# Antibody Fv variants against a DUF433 domain-containing protein

The surface that the antibody Fv covered on its target, a DUF433 domain-containing protein, had two parts. One was largely helical, with methionine, glycine and tyrosine forming a nonpolar patch bordered by glutamates. The other consisted of loops rich in basic residues. All structures and effects on binding described here were computed rather than measured, and may be mistaken.

Target sequence: MIELTVKVLEFNCLCMVDVVVDEDVRHGKPIIEGTRVTVEEVLGMLEAGMEFDEIKSEYGVEKEGVQAAVRYASSFMKGEKTGSLA

Starting Fv: VH: EVQLVESGGGLVQPGRSLRLSCTASGFHFRFSDMSWVRQAPGKGLEWVAEIERPDDPAHTEYAESVKGRFTISRDDSKSIVYLQMNSLRTEDTALYYCTRDKNITVREEGLFDHALDVWGKGTTVTVSS VL: DIQMTQSPSSVSASVGDRVTITCRASQSIYSLLNWYQQKPGKAPKLLIYAASNLQSGVPSRFSGSGSGTDFTLTISSLQPEDFASYFCQQGLDLPLTFGGGTKVEME

Predicted starting complex, target first:
Amino acid sequence: MIELTVKVLEFNCLCMVDVVVDEDVRHGKPIIEGTRVTVEEVLGMLEAGMEFDEIKSEYGVEKEGVQAAVRYASSFMKGEKTGSLA
Amino acid sequence: EVQLVESGGGLVQPGRSLRLSCTASGFHFRFSDMSWVRQAPGKGLEWVAEIERPDDPAHTEYAESVKGRFTISRDDSKSIVYLQMNSLRTEDTALYYCTRDKNITVREEGLFDHALDVWGKGTTVTVSS
Amino acid sequence: DIQMTQSPSSVSASVGDRVTITCRASQSIYSLLNWYQQKPGKAPKLLIYAASNLQSGVPSRFSGSGSGTDFTLTISSLQPEDFASYFCQQGLDLPLTFGGGTKVEME
Repeated sequence: MIELTVKVLEFNCLCMVDVVVDEDVRHGKPIIEGTRVTVEEVLGMLEAGMEFDEIKSEYGVEKEGVQAAVRYASSFMKGEKTGSLA
Repeated sequence: EVQLVESGGGLVQPGRSLRLSCTASGFHFRFSDMSWVRQAPGKGLEWVAEIERPDDPAHTEYAESVKGRFTISRDDSKSIVYLQMNSLRTEDTALYYCTRDKNITVREEGLFDHALDVWGKGTTVTVSS
Repeated sequence: DIQMTQSPSSVSASVGDRVTITCRASQSIYSLLNWYQQKPGKAPKLLIYAASNLQSGVPSRFSGSGSGTDFTLTISSLQPEDFASYFCQQGLDLPLTFGGGTKVEME
């Protein structure tokens, strides 16, 4: 007898990168997961006019990490009913 | 053009001090980690010190041979890295290079490759009686 | 500290030769090994980073391989401008440490 096994495919948001705090890294400032680059630094790179490809090649932050930084910063606009990372 | 220009080298007696400067141009200095590397005449390369991109307090590291005597610092408004060298010894005699550290992630666990992708031409320090 | 042992210390070669230089780390550095070229009177120039990645502007005759403790720089067909000293450097931990160098000389 053959029993059908339904395998639940793990939903992988492989493009999802999170912002993390590690008290031993950058004095506990929010950093892009897997890097030593702070959210503030990513925003500064964008302000300086850097493209995603430059941020990746020069600083090791993937496009998804740049997006994570923007989402994180956006969450602090709470008085405007903006979304935040949960 | 990405460029690092060192200055402040010279001939000094043991026990004296010097301050090296490294002026950076052609890249976003405030997002870059910087190092000093020295090369004694006819010898190999020795890493001396590193300073990470701006932080408060700044994150710095030193080779054991210079710890307590040398201080690395940066002025991001001027795009300059300094190396303050106190209590100089004859074994500090070398050509001192300013370098940019790529310092980017190559693995998920937060391992980073310290690759020195930009070098200045160096400034010579001679410590002799 | 991570010790870097580089061999040979020198090699005599002719234009067109395949040149291989090896570098060994005293402990695993994963793929975090960088290669530099230094010509007399000049600053070092990054050639290869993270074992096998070619730095921008470096000719494709240069290649790197290895992981763990054993690494190789290869020049597939030596050119006149390639006579220089070559250094490996581990990029994993501070203090950064360099190999003793390999001088590639005209035969």

Residues were numbered sequentially along each chain, without an antibody numbering scheme. In the starting model, CDR-H1 of VH lay against the nonpolar patch, CDR-H2 faced the basic loops, and CDR-H3 reached both parts. Every change was in VH, leaving VL unaltered, and each variant was compared with the baseline, the best design up to that point.

## VH p.Phe31Met/p.Glu52Asp/p.Arg53Gln

The variant p.Phe31Met/p.Glu52Asp/p.Arg53Gln scored far below the baseline. VH Phe31, in CDR-H1, had rested on target Gly44, Met45, Met50 and Tyr59. In CDR-H2, Glu52 had formed a salt bridge with target Arg36, and Arg53 had lain against target Arg26 and Glu41. The variant could not be placed reliably, and no single change could be blamed.

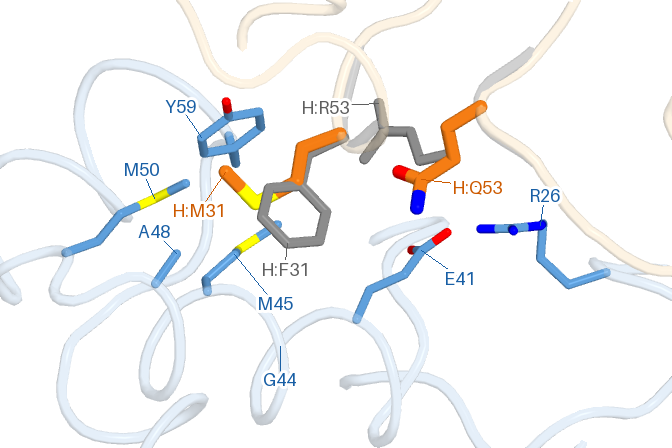
VH p.Phe31Met/p.Arg53Gln is laid onto the earlier design's pose, with old side chains gray, new ones orange, and target residues including Arg26, Glu41, Met45 and Tyr59 blue. Each close-up shows one of several predicted models, with close polar atoms joined by dashes; the text counts only contacts that most of the models share.

## VH p.Phe31Val

On its own, p.Phe31Val was strongly disfavored by the calculation and left the binding geometry uncertain. Valine is hydrophobic but short, and probably could not span the patch that the phenyl ring had covered.

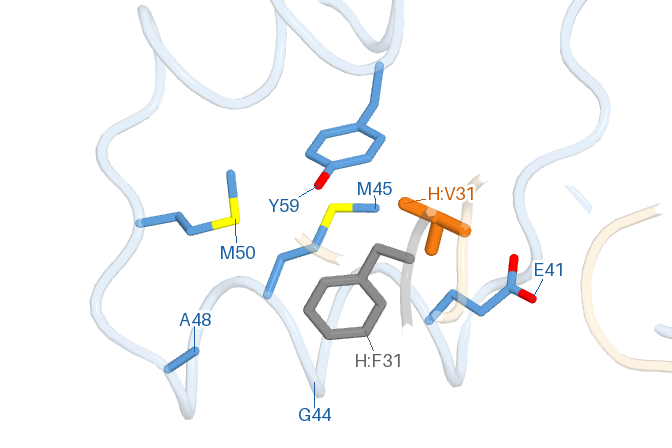
VH p.Phe31Val is shown with target Gly44, Met45, Met50 and Tyr59.

## VH p.Asp56Glu

The predicted effect of p.Asp56Glu was neutral, and the baseline was kept. Asp56 of CDR-H2 had only grazed target His27 and Lys29, and glutamate grazed His27 alone. Lengthening a peripheral side chain while keeping its charge apparently mattered little.

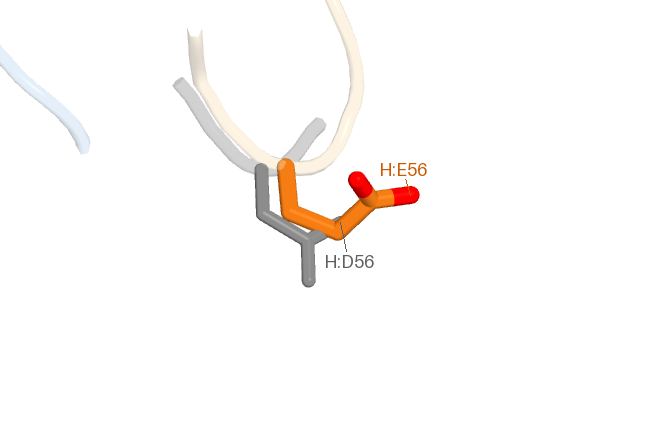
VH p.Asp56Glu is shown with no target residue near enough to be drawn.

## VH p.Phe31Ser/p.Lys102Arg/p.Ile104Pro

The combination p.Phe31Ser/p.Lys102Arg/p.Ile104Pro was computed to be unfavorable, and gave no dependable model of the complex. Serine replaced the ring at VH position 31 with a small polar group. In CDR-H3, Lys102 had brushed target Ser57 and Glu58, while Ile104 had leaned on target Tyr59 and Gly60. Lost nonpolar contact at either position 31 or 104 could have contributed.

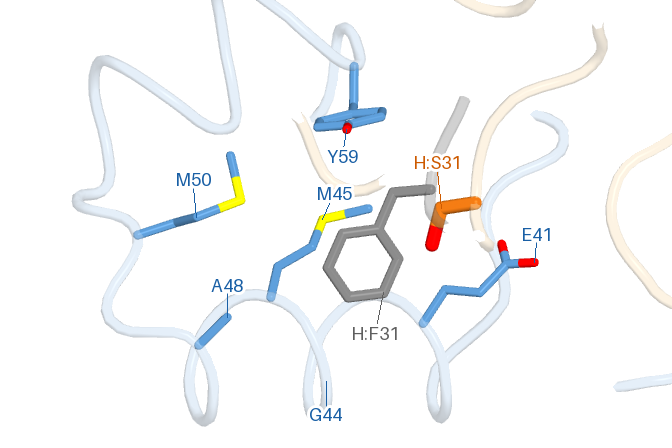
VH p.Phe31Ser appears beside target Gly44, Met45, Met50 and Tyr59.

## VH p.Phe31Ile

With p.Phe31Ile, the Fv scored far below the baseline, and its position on the target was unresolved. Isoleucine is strongly hydrophobic but branched, which suggested that the patch around target Gly44 and Met45 needed the breadth and flatness of a ring.

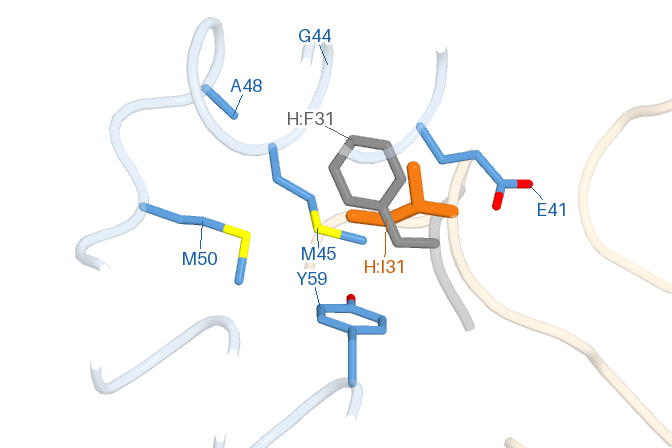
Target Gly44, Met45, Met50 and Tyr59 are drawn around VH p.Phe31Ile.

## VH p.Phe112Arg

The change p.Phe112Arg scored level with the baseline and was not retained. Phe112 of CDR-H3 had covered target Gly34, Thr35 and Arg36. Arginine kept contact only with Arg36, bringing like charges together, while VH Lys102 gained a hydrogen bond to the backbone of target Ser57. These effects may have offset one another.

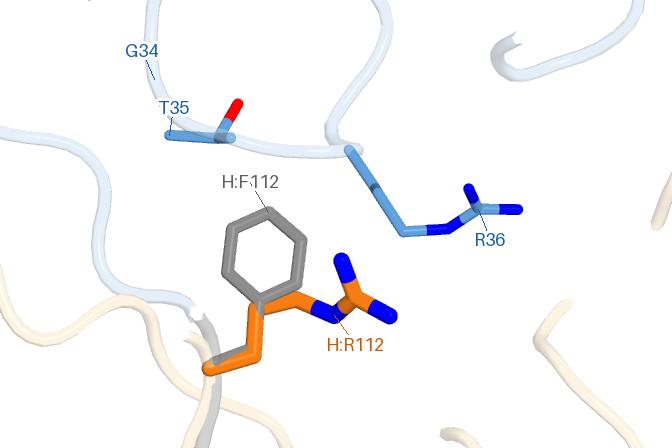
VH p.Phe112Arg is shown with target Gly34, Thr35 and Arg36.

## VH p.His28Met

For p.His28Met, the predicted effect was negative. His28 of CDR-H1 had rested against target Met50, and the variant could not be positioned with confidence. A flexible chain may have been a poorer partner for that methionine than a rigid ring.

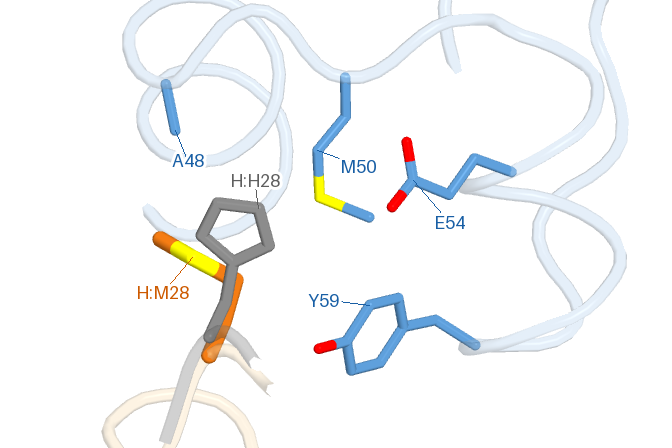
VH p.His28Met appears with target Ala48, Met50, Glu54 and Tyr59.

## VH p.Phe31Asn/p.Arg100Lys/p.Phe112Ile

The calculation strongly disfavored p.Phe31Asn/p.Arg100Lys/p.Phe112Ile and yielded no trustworthy arrangement of the complex. A polar amide replaced the ring at VH position 31. The other changes affected VH Arg100, which had formed a salt bridge from CDR-H3 to target Glu58, and VH Phe112 on the target's Arg36 loop. Losing Phe31 might have sufficed, although it was not isolated here.

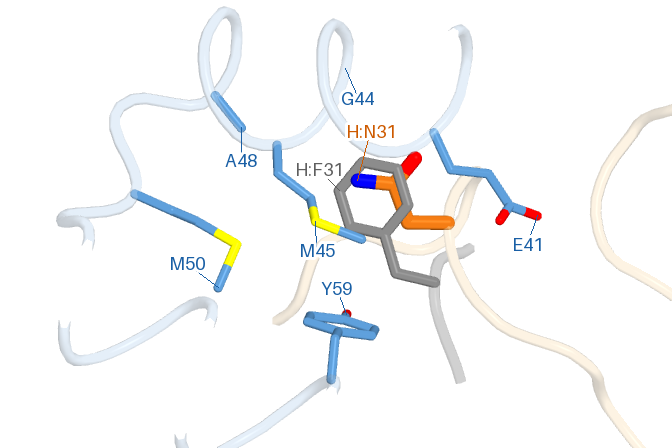
VH p.Phe31Asn is drawn with target Gly44, Met45, Met50 and Tyr59.

## VH p.Phe112Tyr

The change p.Phe112Tyr was computed to be neutral, so phenylalanine stayed. Tyrosine remained against target Thr35 and Arg36 and hydrogen-bonded to the Thr35 backbone, but no longer covered Gly34. The new bond may merely have repaid the cost of removing water from the hydroxyl.

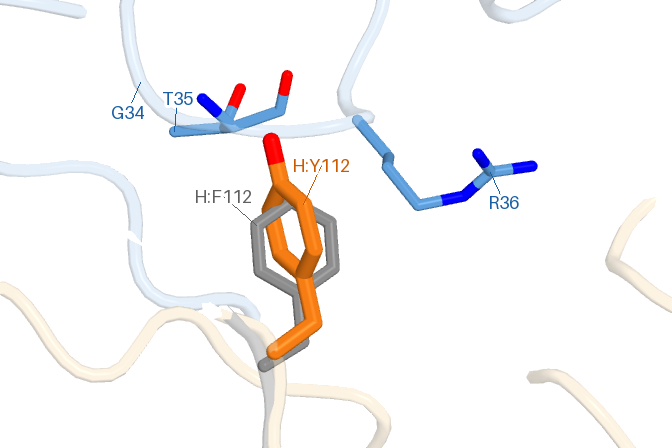
Target Gly34, Thr35 and Arg36 are shown beside VH p.Phe112Tyr.

## VH p.Ser32Arg

The variant p.Ser32Arg scored above the baseline and replaced it. Ser32 of CDR-H1 had scarcely reached target Tyr59. Arginine lay against that tyrosine and engaged target Glu58 through both a salt bridge and a hydrogen bond to its backbone. Its length and positive charge probably suited this acidic border of the patch.

Elsewhere, VH Phe31 gained contact with target Glu41, VH Glu52 hydrogen-bonded to target His27, and VH Arg53 came near the like charge of target Arg36. VH Asp55 lost its contacts with target Arg26 and His27, and VH Pro57 lost its backbone hydrogen bond to that histidine.

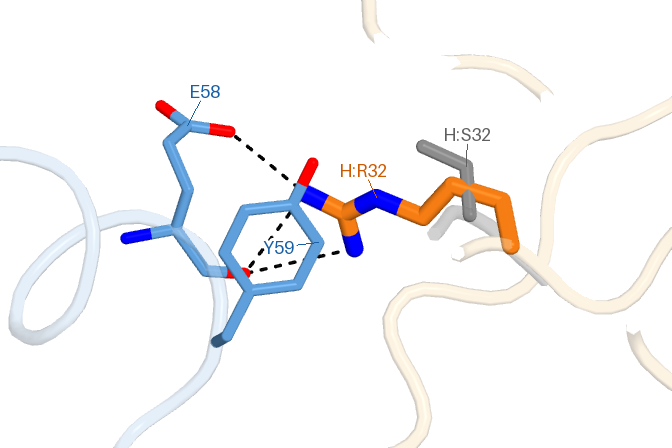
VH p.Ser32Arg is shown with target Glu58 and Tyr59.

## VH p.Asn103Tyr

The change p.Asn103Tyr was favored by the calculation and was carried forward alongside VH Arg32. Asn103 of CDR-H3 had made only glancing contact with target Arg36, whereas tyrosine lay against it and formed a hydrogen bond. A ring bearing a hydroxyl suits the flat, polar end of arginine, and this apparently outweighed the loss of the salt bridge from VH Glu52 to the same residue.

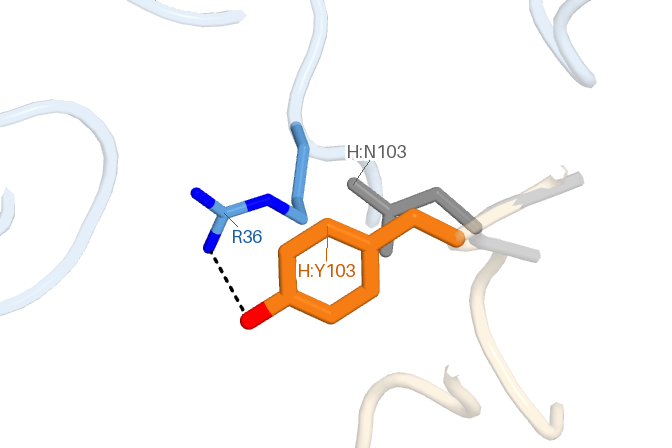
VH p.Asn103Tyr appears beside target Arg36.

## VH p.Arg53Leu

The predicted effect of p.Arg53Leu was negative. In the baseline, VH Arg53 formed a salt bridge with target Glu41 despite lying near target Arg26 and Arg36. Leucine removed both the bridge and the crowding of positive charge, while still touching Glu41. VH Glu52 regained its bridge to target Arg36, but VH Phe31 lost contact with target Glu41. These opposing shifts did not clearly explain the outcome.

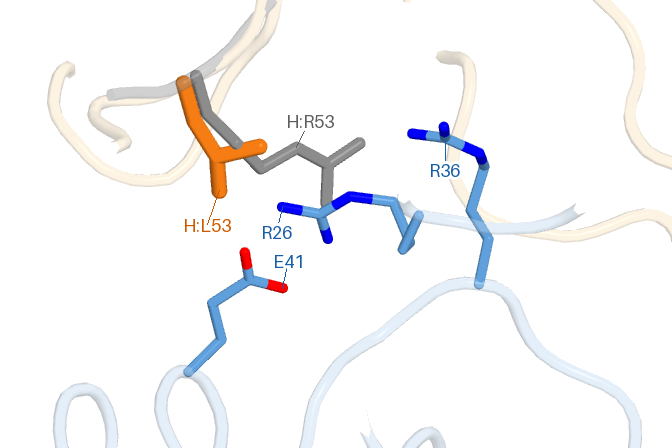
VH p.Arg53Leu is drawn with target Arg26, Arg36 and Glu41.

## VH p.Phe31Leu/p.Arg53Thr/p.His59Ser

Together, p.Phe31Leu/p.Arg53Thr/p.His59Ser were computed to be highly unfavorable, and no reliable placement emerged. Besides the ring at VH position 31 and the arginine facing target Glu41, the variant lacked His59 of CDR-H2, which had touched and hydrogen-bonded to target His27. The separate costs were unknown.

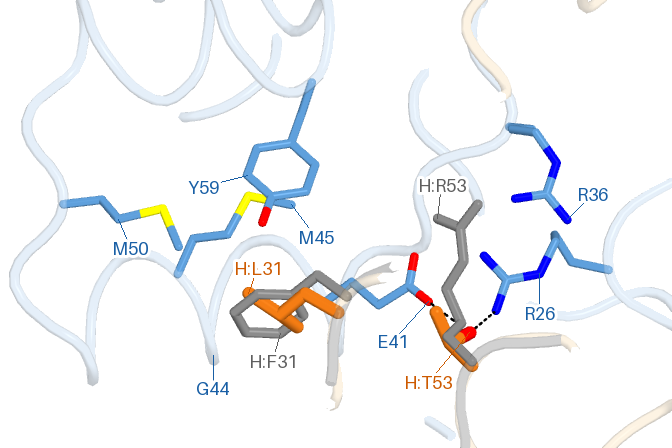
VH p.Phe31Leu/p.Arg53Thr is shown with target residues including Arg26, Arg36, Glu41, Met45 and Tyr59.

## VH p.Thr105Gln

As a single change, p.Thr105Gln scored far below the baseline. Thr105 of CDR-H3 had hydrogen-bonded to the backbone of target Gly34, and glutamine stayed in contact without that bond. CDR-H2 also exchanged partners: Glu52 and His59 lost their hydrogen bonds to target His27, while Glu52 and Arg53 gained polar contacts with target Arg36, and Asp55 with target Arg26. The lost bonds may have mattered more than the gains.

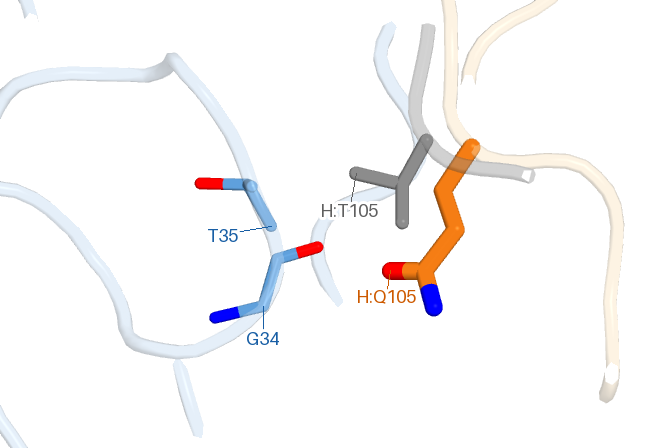
VH p.Thr105Gln appears with target Gly34 and Thr35.

## VH p.Arg32Ser/p.Thr105Tyr/p.Arg107Pro

The predicted effect of p.Arg32Ser/p.Thr105Tyr/p.Arg107Pro was strongly negative. Returning VH position 32 to serine removed its bonds to target Glu58 and most of its contact with Tyr59. VH Tyr105 touched target Gly34 without a hydrogen bond, and VH position 107 had no lasting contact in either form. CDR-H2 again traded hydrogen bonds to target His27 for salt bridges, and the VH His28 backbone gained a bond to target Tyr59. The losses at VH positions 32 and 105 were both plausible causes.

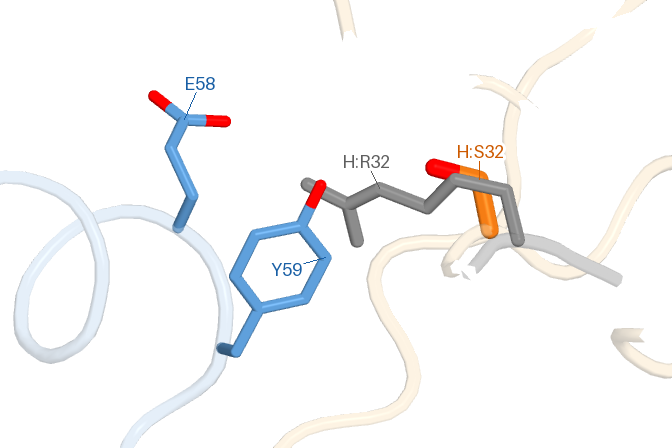
Target Glu58 and Tyr59 are drawn beside VH p.Arg32Ser.

## VH p.Arg53Pro/p.Thr105Gln/p.Ala115Ser

The combination p.Arg53Pro/p.Thr105Gln/p.Ala115Ser was computed to be favorable and became the baseline. VH Pro53 only skimmed target Arg26 and Glu41, giving up the salt bridge but removing a positive charge near target Arg26 and Arg36. VH Glu52 now paired with both of those arginines. VH Gln105 kept the hydrogen bond to the target Gly34 backbone, VH Ile104 gained contact with target Tyr59, and VH position 115 remained without a stable contact.

Glutamine at position 105 had been strongly disfavored alone, so its effect appeared to depend on context. Better charge matching in CDR-H2 was a possible explanation for the gain, but no individual change could be credited.

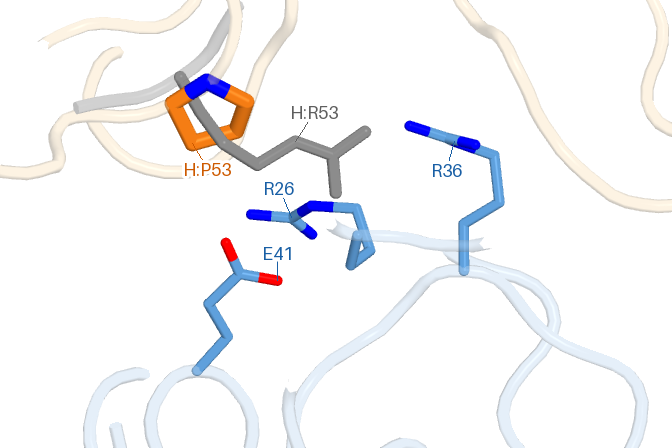
VH p.Arg53Pro is shown with target Arg26, Arg36 and Glu41.

## VH p.His28Tyr/p.Phe29Leu/p.Arg30Gln

The calculation neither favored nor disfavored p.His28Tyr/p.Phe29Leu/p.Arg30Gln, and the baseline stood. VH Tyr28 kept a ring against target Met50, touched target Ala48 and hydrogen-bonded to its backbone. VH Gln30 lost the bond that arginine had made to the target Gly44 backbone, while VH position 29 had no persistent contact before or after. VH Pro53 settled against target Arg26, and VH Ile104 lost its packing with target Tyr59. Gains and losses may have cancelled.

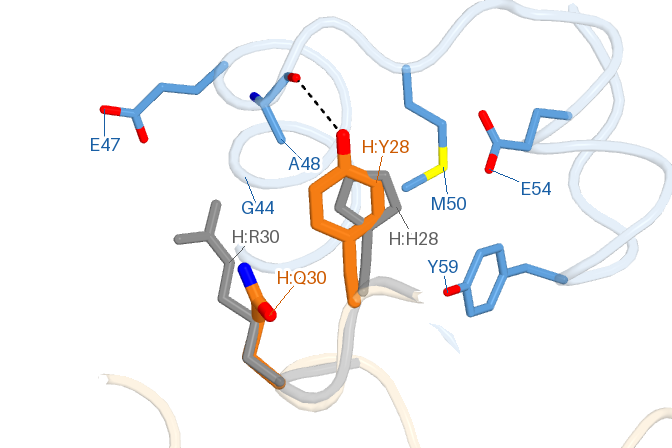
VH p.His28Tyr/p.Arg30Gln appears with target residues including Gly44, Glu47, Ala48 and Met50.

## VH p.Gln105Tyr

The variant p.Gln105Tyr scored below the baseline. Tyrosine again met target Gly34 without bonding to its backbone, perhaps because the rigid ring held its hydroxyl out of position. VH Ile104 also lost its packing with target Tyr59, although VH Pro53 gained contact with target Arg26.

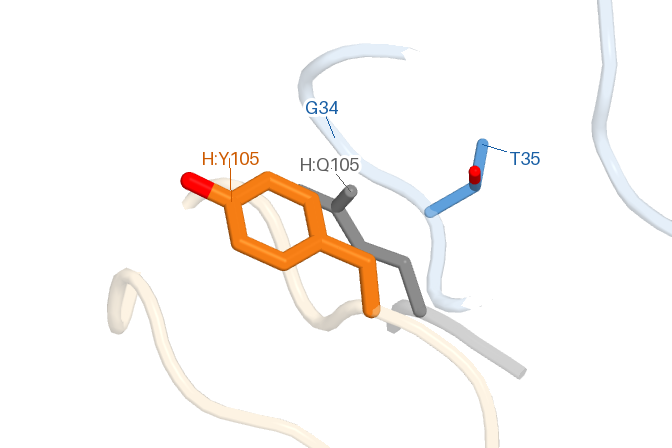
VH p.Gln105Tyr is drawn with target Gly34 and Thr35.

## The final design and the preferences of the target

The best design carried VH p.Ser32Arg/p.Arg53Pro/p.Asn103Tyr/p.Thr105Gln/p.Ala115Ser. It scored far above the starting Fv, and its interface was predicted with confidence.

Final Fv: VH: EVQLVESGGGLVQPGRSLRLSCTASGFHFRFRDMSWVRQAPGKGLEWVAEIEPPDDPAHTEYAESVKGRFTISRDDSKSIVYLQMNSLRTEDTALYYCTRDKYIQVREEGLFDHSLDVWGKGTTVTVSS VL: DIQMTQSPSSVSASVGDRVTITCRASQSIYSLLNWYQQKPGKAPKLLIYAASNLQSGVPSRFSGSGSGTDFTLTISSLQPEDFASYFCQQGLDLPLTFGGGTKVEME

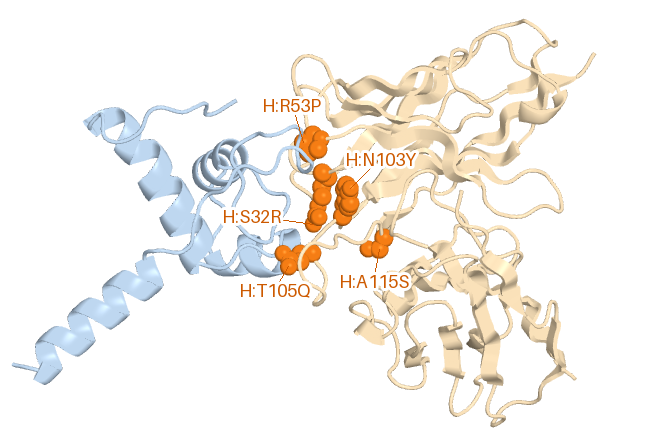
The whole final complex is shown with the target pale blue, the Fv pale orange, and side chains that differ from the start as orange spheres.

On the helical surface, the predictions favored phenylalanine at VH position 31, covering target Glu41, Gly44, Met45, Met50 and Tyr59. Every variant lacking it scored below its baseline, even with an aliphatic replacement. Around it, they favored a ring at VH position 28 against target Met50, and a long, positively charged side chain at VH position 32, joining VH Arg100 at target Glu58.

On the basic loops, the predictions favored tyrosine at VH position 103 against target Arg36. The preferred CDR-H2 offered Glu52 to target Arg26 and Arg36, Asp55 to target Lys29, and hydrogen bonds from Glu52 and His59 to target His27. VH position 105 was best served by a polar side chain that bonded to the target Gly34 backbone, whereas VH positions 56 and 112 tolerated the single changes tried.

The calculations argued against replacing VH Phe31, and against methionine at VH position 28, leucine at 53 or tyrosine at 105. VH Pro53, Gln105 and Ser115 were favored as a set, with no support for adopting any of them alone.